Side-chain swaps in a minibinder against Flammeovirga 8-oxo-dGTP diphosphatase

The target is 8-oxo-dGTP diphosphatase from Flammeovirga.

Target sequence: MTTKQLLQVATAVIINPDSPEEFLLAKRPLDRHLGGQWEFAGGKIEEGEDPEHAIVRELKEEFDIEVEVINKVCQHVYHYPEVSLDLHTFRVKIVSGDIKLLEHDAAVWVSKNEVETYLLASSNHEILQHI

Starting binder sequence: GNEPLSDAELRRAMRVLVRVMKRAGVLLSERAQESLLEYAIEERMSIDGMVEYAREILEEIWGGSREEKARATVAEFRRDLEEELAKQ

Predicted structure:
């Protein structure tokens, strides 16, 4: 029996505190499998971990910021050839810290209208329908 | 400026670039900043070279969709760079 793994992933729409209509896109390192693509940041939800806890943990790890979850934006499944992702997406606000890029090469504050000009990771396109 | 900048001057130029880009809403990791600086040093960039480099970096980030903002940001970078390098 062959069952394709379904990975639980948390992603974030991080609101710009200085311009609430903007959110963060982060660029994966060029030396990665999908290098050069932009994404809504996030990571794996660990076994037994609450999705909201996971996104708070991931954003601390990736950007050295403390966030508060405002609301759930959406949840959707995306199928890559090797793996499927179940993405839980949350709108968050920064409550303390300044963004440091600990795992990404670059990040930009963008509005929804501007996102279309970026090479966005395939699994993230559905998020645009909910923001 | 067509004269190659020293390594020290290129490091100062990179700090100016990072500051200008942050004002424009663009953040770079320390690793990315170091990689960009290493390339500028290898290429022996001048002021004109750094200005063109800034334009290329912003074109990659914004994909040409923010042409007016990119021109303004590059102009700001040139002014700030020339002021920075004029210091003793």

All structures and binding outcomes described here are computed predictions, not measurements.

Round 1 tests A32G. With this swap in place, the binder is predicted to bind the target less well. Ala32, in the binder's second helix, only grazes target Asp105, and glycine keeps no steady contact. Since so little contact is lost, the cost may come from glycine's tendency to loosen a helix. The starting sequence remains the working design.

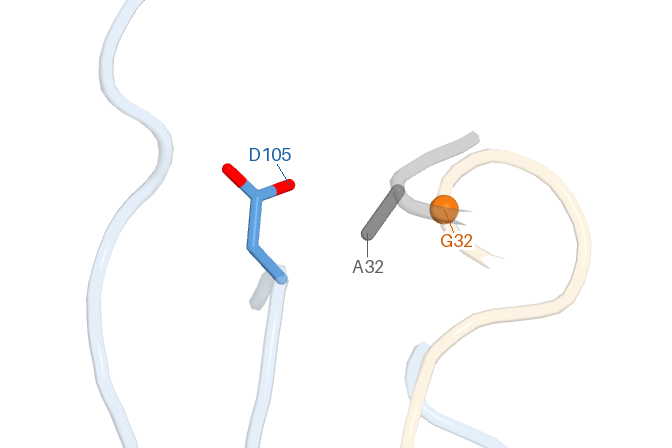
A32G beside target Asp105, with the old side chain in gray, the new one in orange and target residues in blue. Each close-up shows one of several predicted models, with close polar atoms joined by dashes; a bond that most other predictions lack is treated as absent in the text.

In round 2, the binder with R66Q is expected to bind about as avidly as the working design. Arg66, in a binder loop, forms a salt bridge with target Glu114, which the neutral glutamine hardly reaches. That charge pair appears to contribute little here, and the swap is not kept.

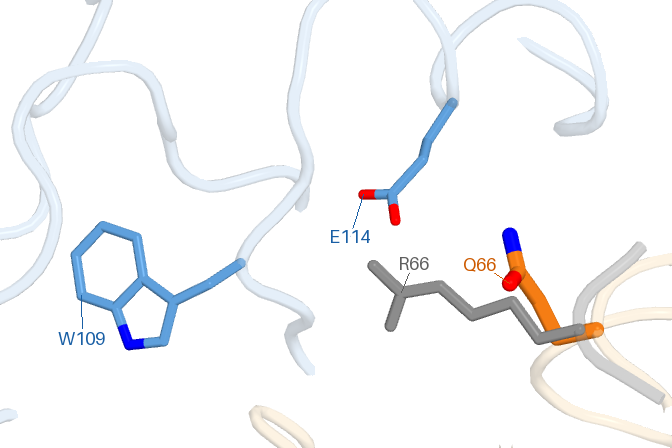
R66Q with target Trp109 and Glu114.

Round 3 introduces L27V, which is predicted to weaken binding. Leu27 lies on the binder's strand, packing against target Ile99, Leu101 and Ala107 while its backbone hydrogen-bonds to Ala107. Valine retains that bond but packs only against Leu101. It is probably too short to cover this hydrophobic patch, and leucine stays.

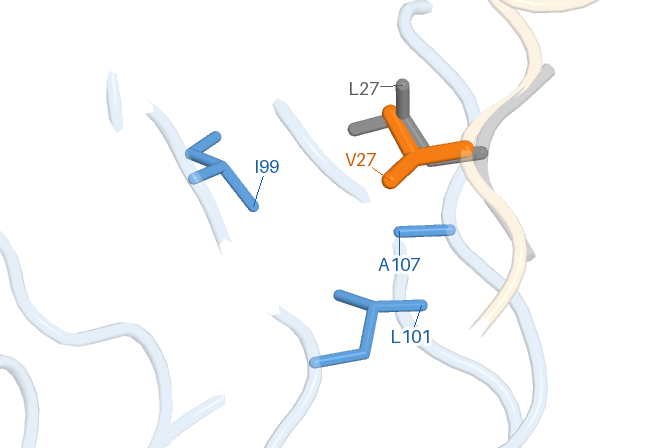
L27V with target Ile99, Leu101 and Ala107.

Round 4 brings G25D, and predicted affinity falls sharply. Gly25, in the loop just before the binder's strand, makes a backbone hydrogen bond with target Trp109. Aspartate preserves the bond and rests against Trp109, but it puts a negative charge near target Glu22, and binder Leu27 loses its packing on Ala107. Repulsion and a disturbed strand could both contribute. Glycine is retained.

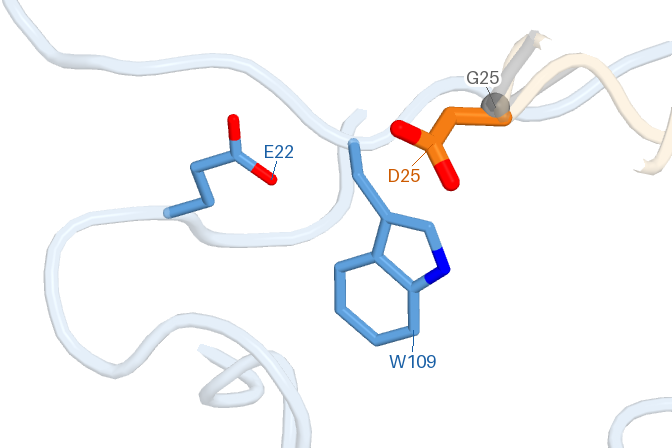
G25D with target Glu22 and Trp109.

With E68A in place in round 5, modelled binding is about the same. Position 68 is in the binder's fourth helix, and neither glutamate nor alanine makes lasting contact with the target. The working design is unchanged.

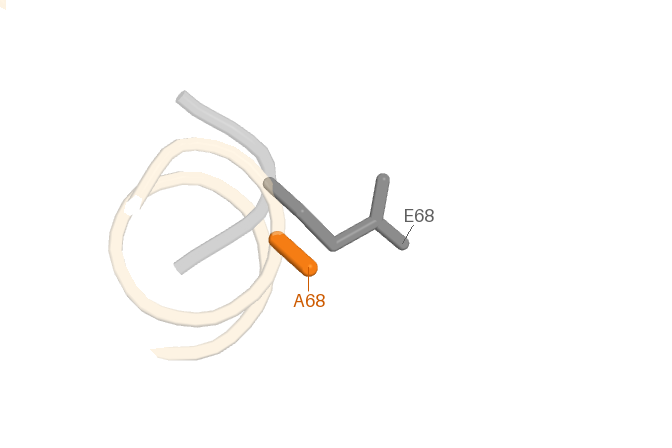
E68A, with no target residue near enough to be drawn.

The binder with E60R, in round 6, is expected to match the working design in affinity. Glu60, in the binder's third helix, forms a salt bridge with target Lys27, whereas arginine lies against target His33. Either the new contact offsets the lost bridge or neither matters much. The swap is set aside.

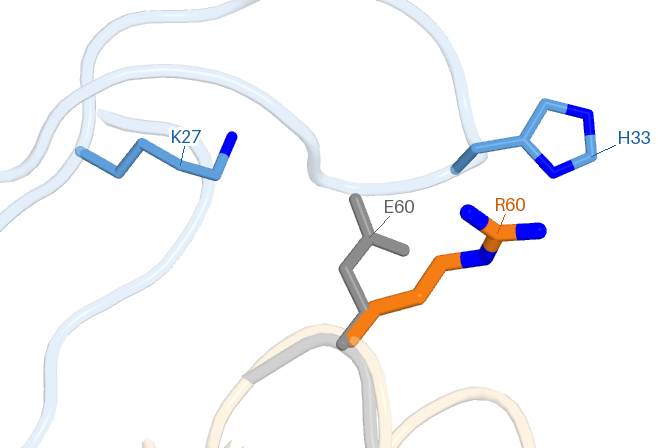
E60R with target Lys27 and His33.

In round 7, E60D leaves predicted binding essentially as it is. The shorter aspartate still pairs with target Lys27. Together with the previous round, this suggests that binder position 60 tolerates different lengths and either charge. Glu60 stays.

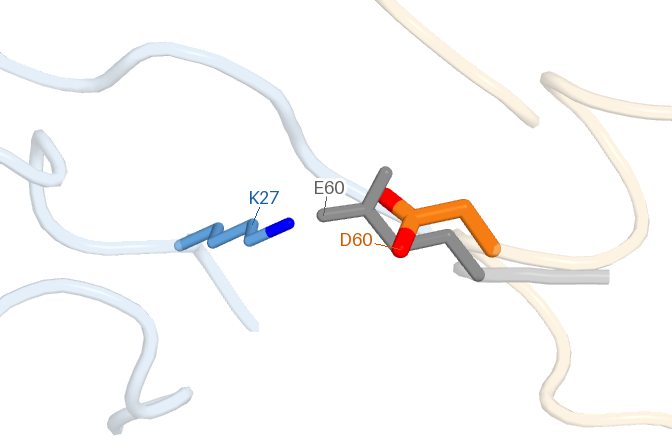
E60D with target Lys27.

Round 8 tests S29G, and computed affinity goes down. Ser29, in the loop after the binder's strand, packs against target Leu101 and Asp105 and shares a backbone hydrogen bond with Asp105. Glycine keeps only the bond. Lost packing and a more flexible loop are both plausible causes, and serine is retained.

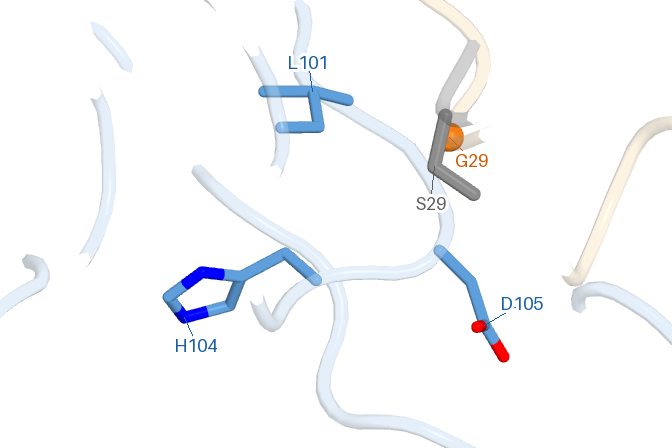
S29G with target Leu101, His104 and Asp105.

With R66N in round 9, the binder is predicted to bind about equally well. Like glutamine, asparagine gives up the salt bridge and only brushes target Glu114, again suggesting that this bridge alone is worth little. Arg66 remains in the working design.

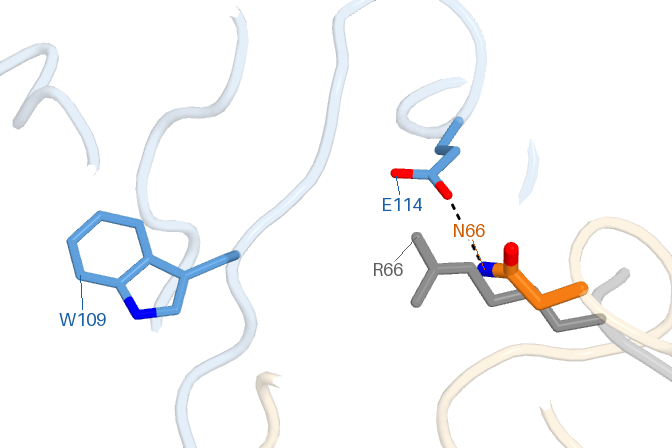
R66N with target Trp109 and Glu114.

In round 10, the binder with R31N is expected to hold the target about as tightly as the working design does. Arg31, in the binder's second helix, forms a salt bridge with target Asp105, while asparagine has no stable contact. Charge pairs exposed to water often yield little net energy, which may be the case here. The swap is not adopted.

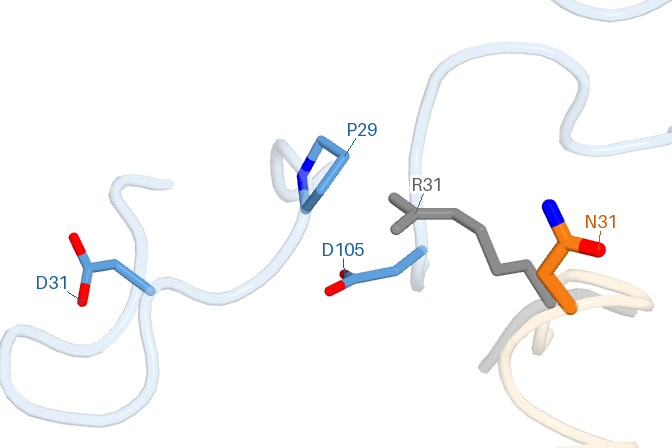
R31N with target Pro29, Asp31 and Asp105.

Round 11 introduces V26D, which is predicted to weaken binding greatly. Val26, on the binder's strand, packs against target Val108. With aspartate the complex cannot be modelled with confidence, so its contacts are unknown. A charge is a poor partner for a hydrophobic side chain, and aspartate suits strands less than valine does, so either effect could unsettle the strand pairing. Val26 stays.

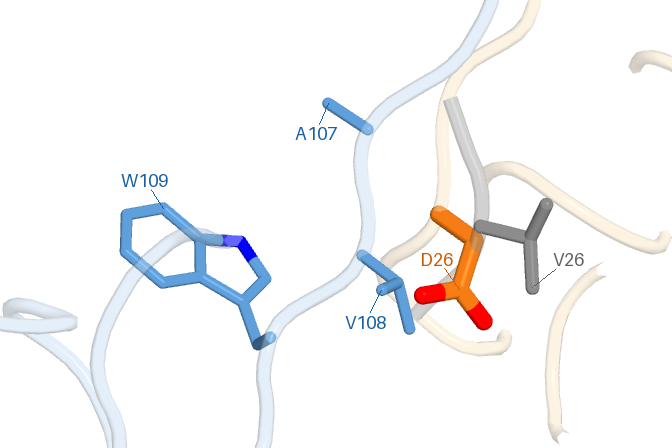
V26D with target Ala107, Val108 and Trp109.

Round 12 brings A70M, and predicted affinity rises. Neither alanine nor methionine at this position in the binder's fourth helix touches the target steadily, so the contacts do not explain the gain. An effect on the binder's own packing is possible but unproven. Met70 enters the working design.

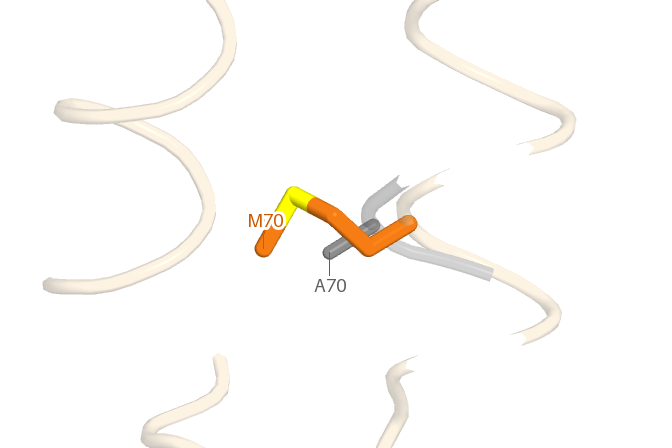
A70M, with no target residue near enough to be drawn.

With A32N added in round 13, modelled binding is about level with the working design. Asparagine replaces alanine's glancing contact with a hydrogen bond to the backbone of target Asp105. The bond may merely repay the cost of taking a polar group out of water. Ala32 is retained.

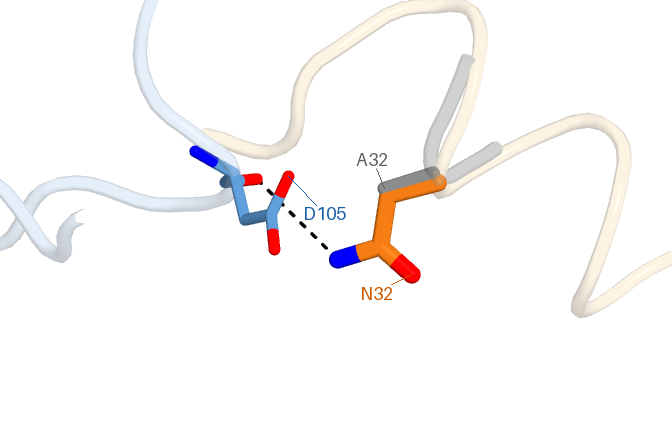
A32N with target Asp105.

In round 14, the binder with W62R is expected to bind more avidly than the working design. Trp62, in the binder's third helix, makes only marginal contact with target Tyr118. Arginine instead hydrogen-bonds to the backbone of target Trp109, and binder Arg66 gains a salt bridge with target Glu22. A long, positive side chain plausibly suits this area near Glu22 and Glu114, although the two new contacts cannot be credited separately. Arg62 is carried forward alongside Met70.

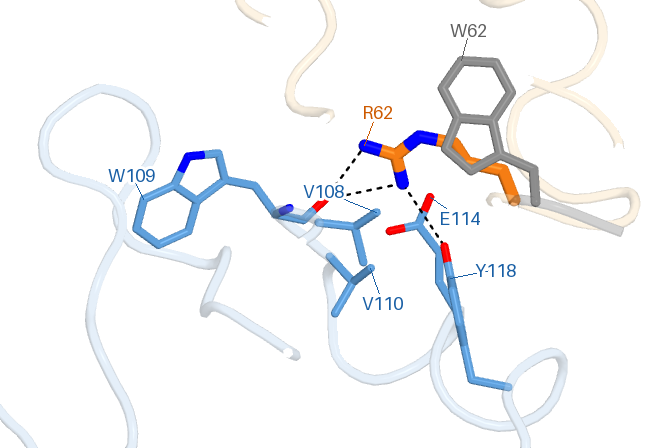
W62R with target Val108, Trp109, Val110, Glu114 and Tyr118.

Round 15 tests L27S, which is predicted to weaken binding severely. Serine keeps the backbone hydrogen bond with target Ala107 and the contact with Leu101, but loses leucine's packing against Ile99 and Ala107. A small polar group seems a poor match for this nonpolar surface, and the swap is dropped.

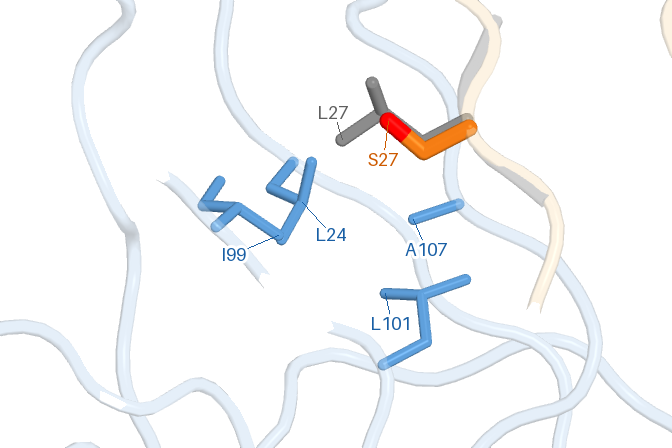
L27S with target Leu24, Ile99, Leu101 and Ala107.

Round 16 brings L27A, and computed affinity drops steeply. Alanine keeps and loses the same target contacts as serine. Because alanine is nonpolar, the shared problem is probably missing bulk more than polarity, which also fits the valine result. The working design keeps Leu27.

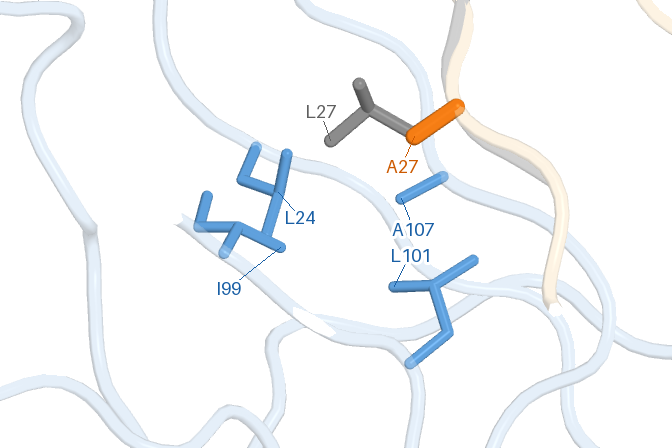
L27A with target Leu24, Ile99, Leu101 and Ala107.

With L27F in place in round 17, the binder is predicted to bind the target better. Phenylalanine preserves the backbone hydrogen bond and leucine's packing against target Ile99, Leu101 and Ala107, and it also reaches target Leu24 and Trp109. The ring appears to fill a hydrophobic pocket that leucine occupies only in part. Phe27 joins the working design.

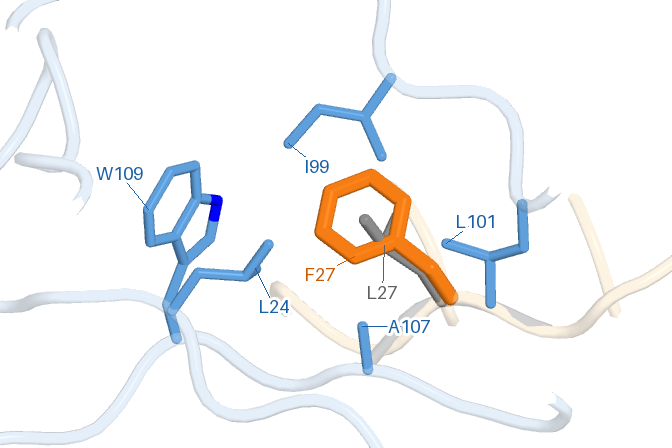
L27F with target Leu24, Ile99, Leu101, Ala107 and Trp109.

In round 18, the binder with R66N is expected to bind less avidly than the working design. Arg66 now forms salt bridges with target Glu22 and Glu114 and also packs against Glu114. Asparagine keeps only a faint contact with Glu114, and new packing between binder Ile61 and target Leu34 does not make up the difference. The same swap makes little difference in round 9, so Arg66 has probably become more valuable through the contacts it has since gained. It is retained.

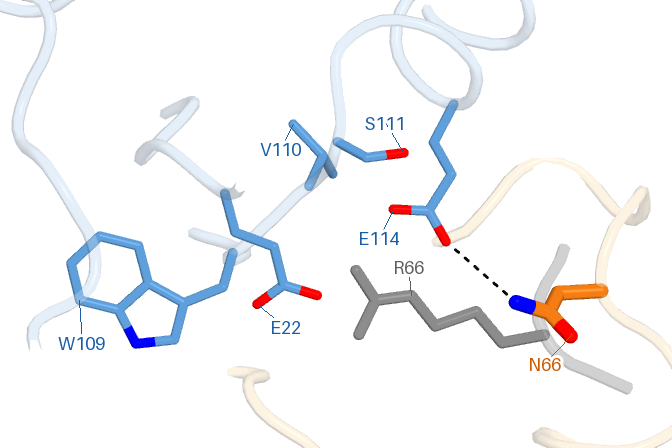
R66N with target Glu22, Trp109, Val110, Ser111 and Glu114.

The best design overall carries L27F + W62R + A70M. It is predicted to bind far better than the starting binder, and its interface is modelled with confidence.

Final binder sequence: GNEPLSDAELRRAMRVLVRVMKRAGVFLSERAQESLLEYAIEERMSIDGMVEYAREILEEIRGGSREEKMRATVAEFRRDLEEELAKQ

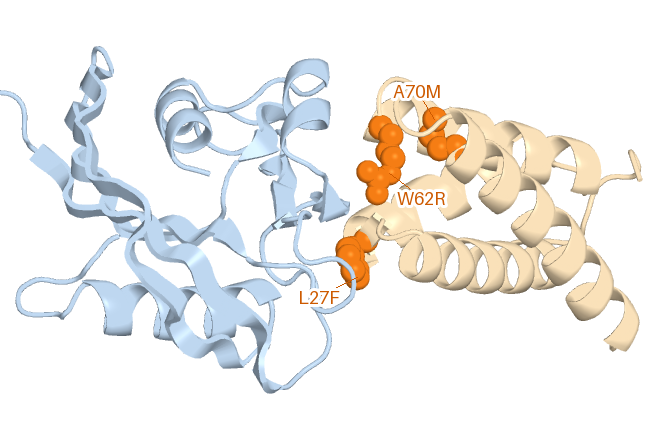
The whole final complex, with the target in pale blue, the binder in pale orange and the side chains that differ from the start as orange spheres.

The predictions favor a binder that lays a short strand along the target's own, with backbone hydrogen bonds from binder positions 25, 27 and 29 to target Trp109, Ala107 and Asp105. Side chains matter as well as these bonds. Position 27 calls for a large hydrophobic residue, phenylalanine being the best tried, to fill the pocket of target Leu24, Ile99, Leu101, Ala107 and Trp109. Position 26 favors nonpolar valine against target Val108, and position 25 favors glycine over aspartate. Binder Ile61 packs against target Trp38, although no swap tests its importance.

Beside the strand, the predictions favor arginine at binder position 62, bonded to the backbone of target Trp109, together with arginine at 66, paired with target Glu22 and Glu114. Methionine is preferred to alanine at 70 for reasons the contacts do not reveal. Binder positions 31, 60 and 68 tolerate the swaps tried, so a lone salt bridge need not signal an important site. The changes to avoid, according to the predictions, are a smaller side chain at 27, aspartate at 25 or 26, glycine at 29 or 32, and asparagine at 66 once arginine there engages both target glutamates.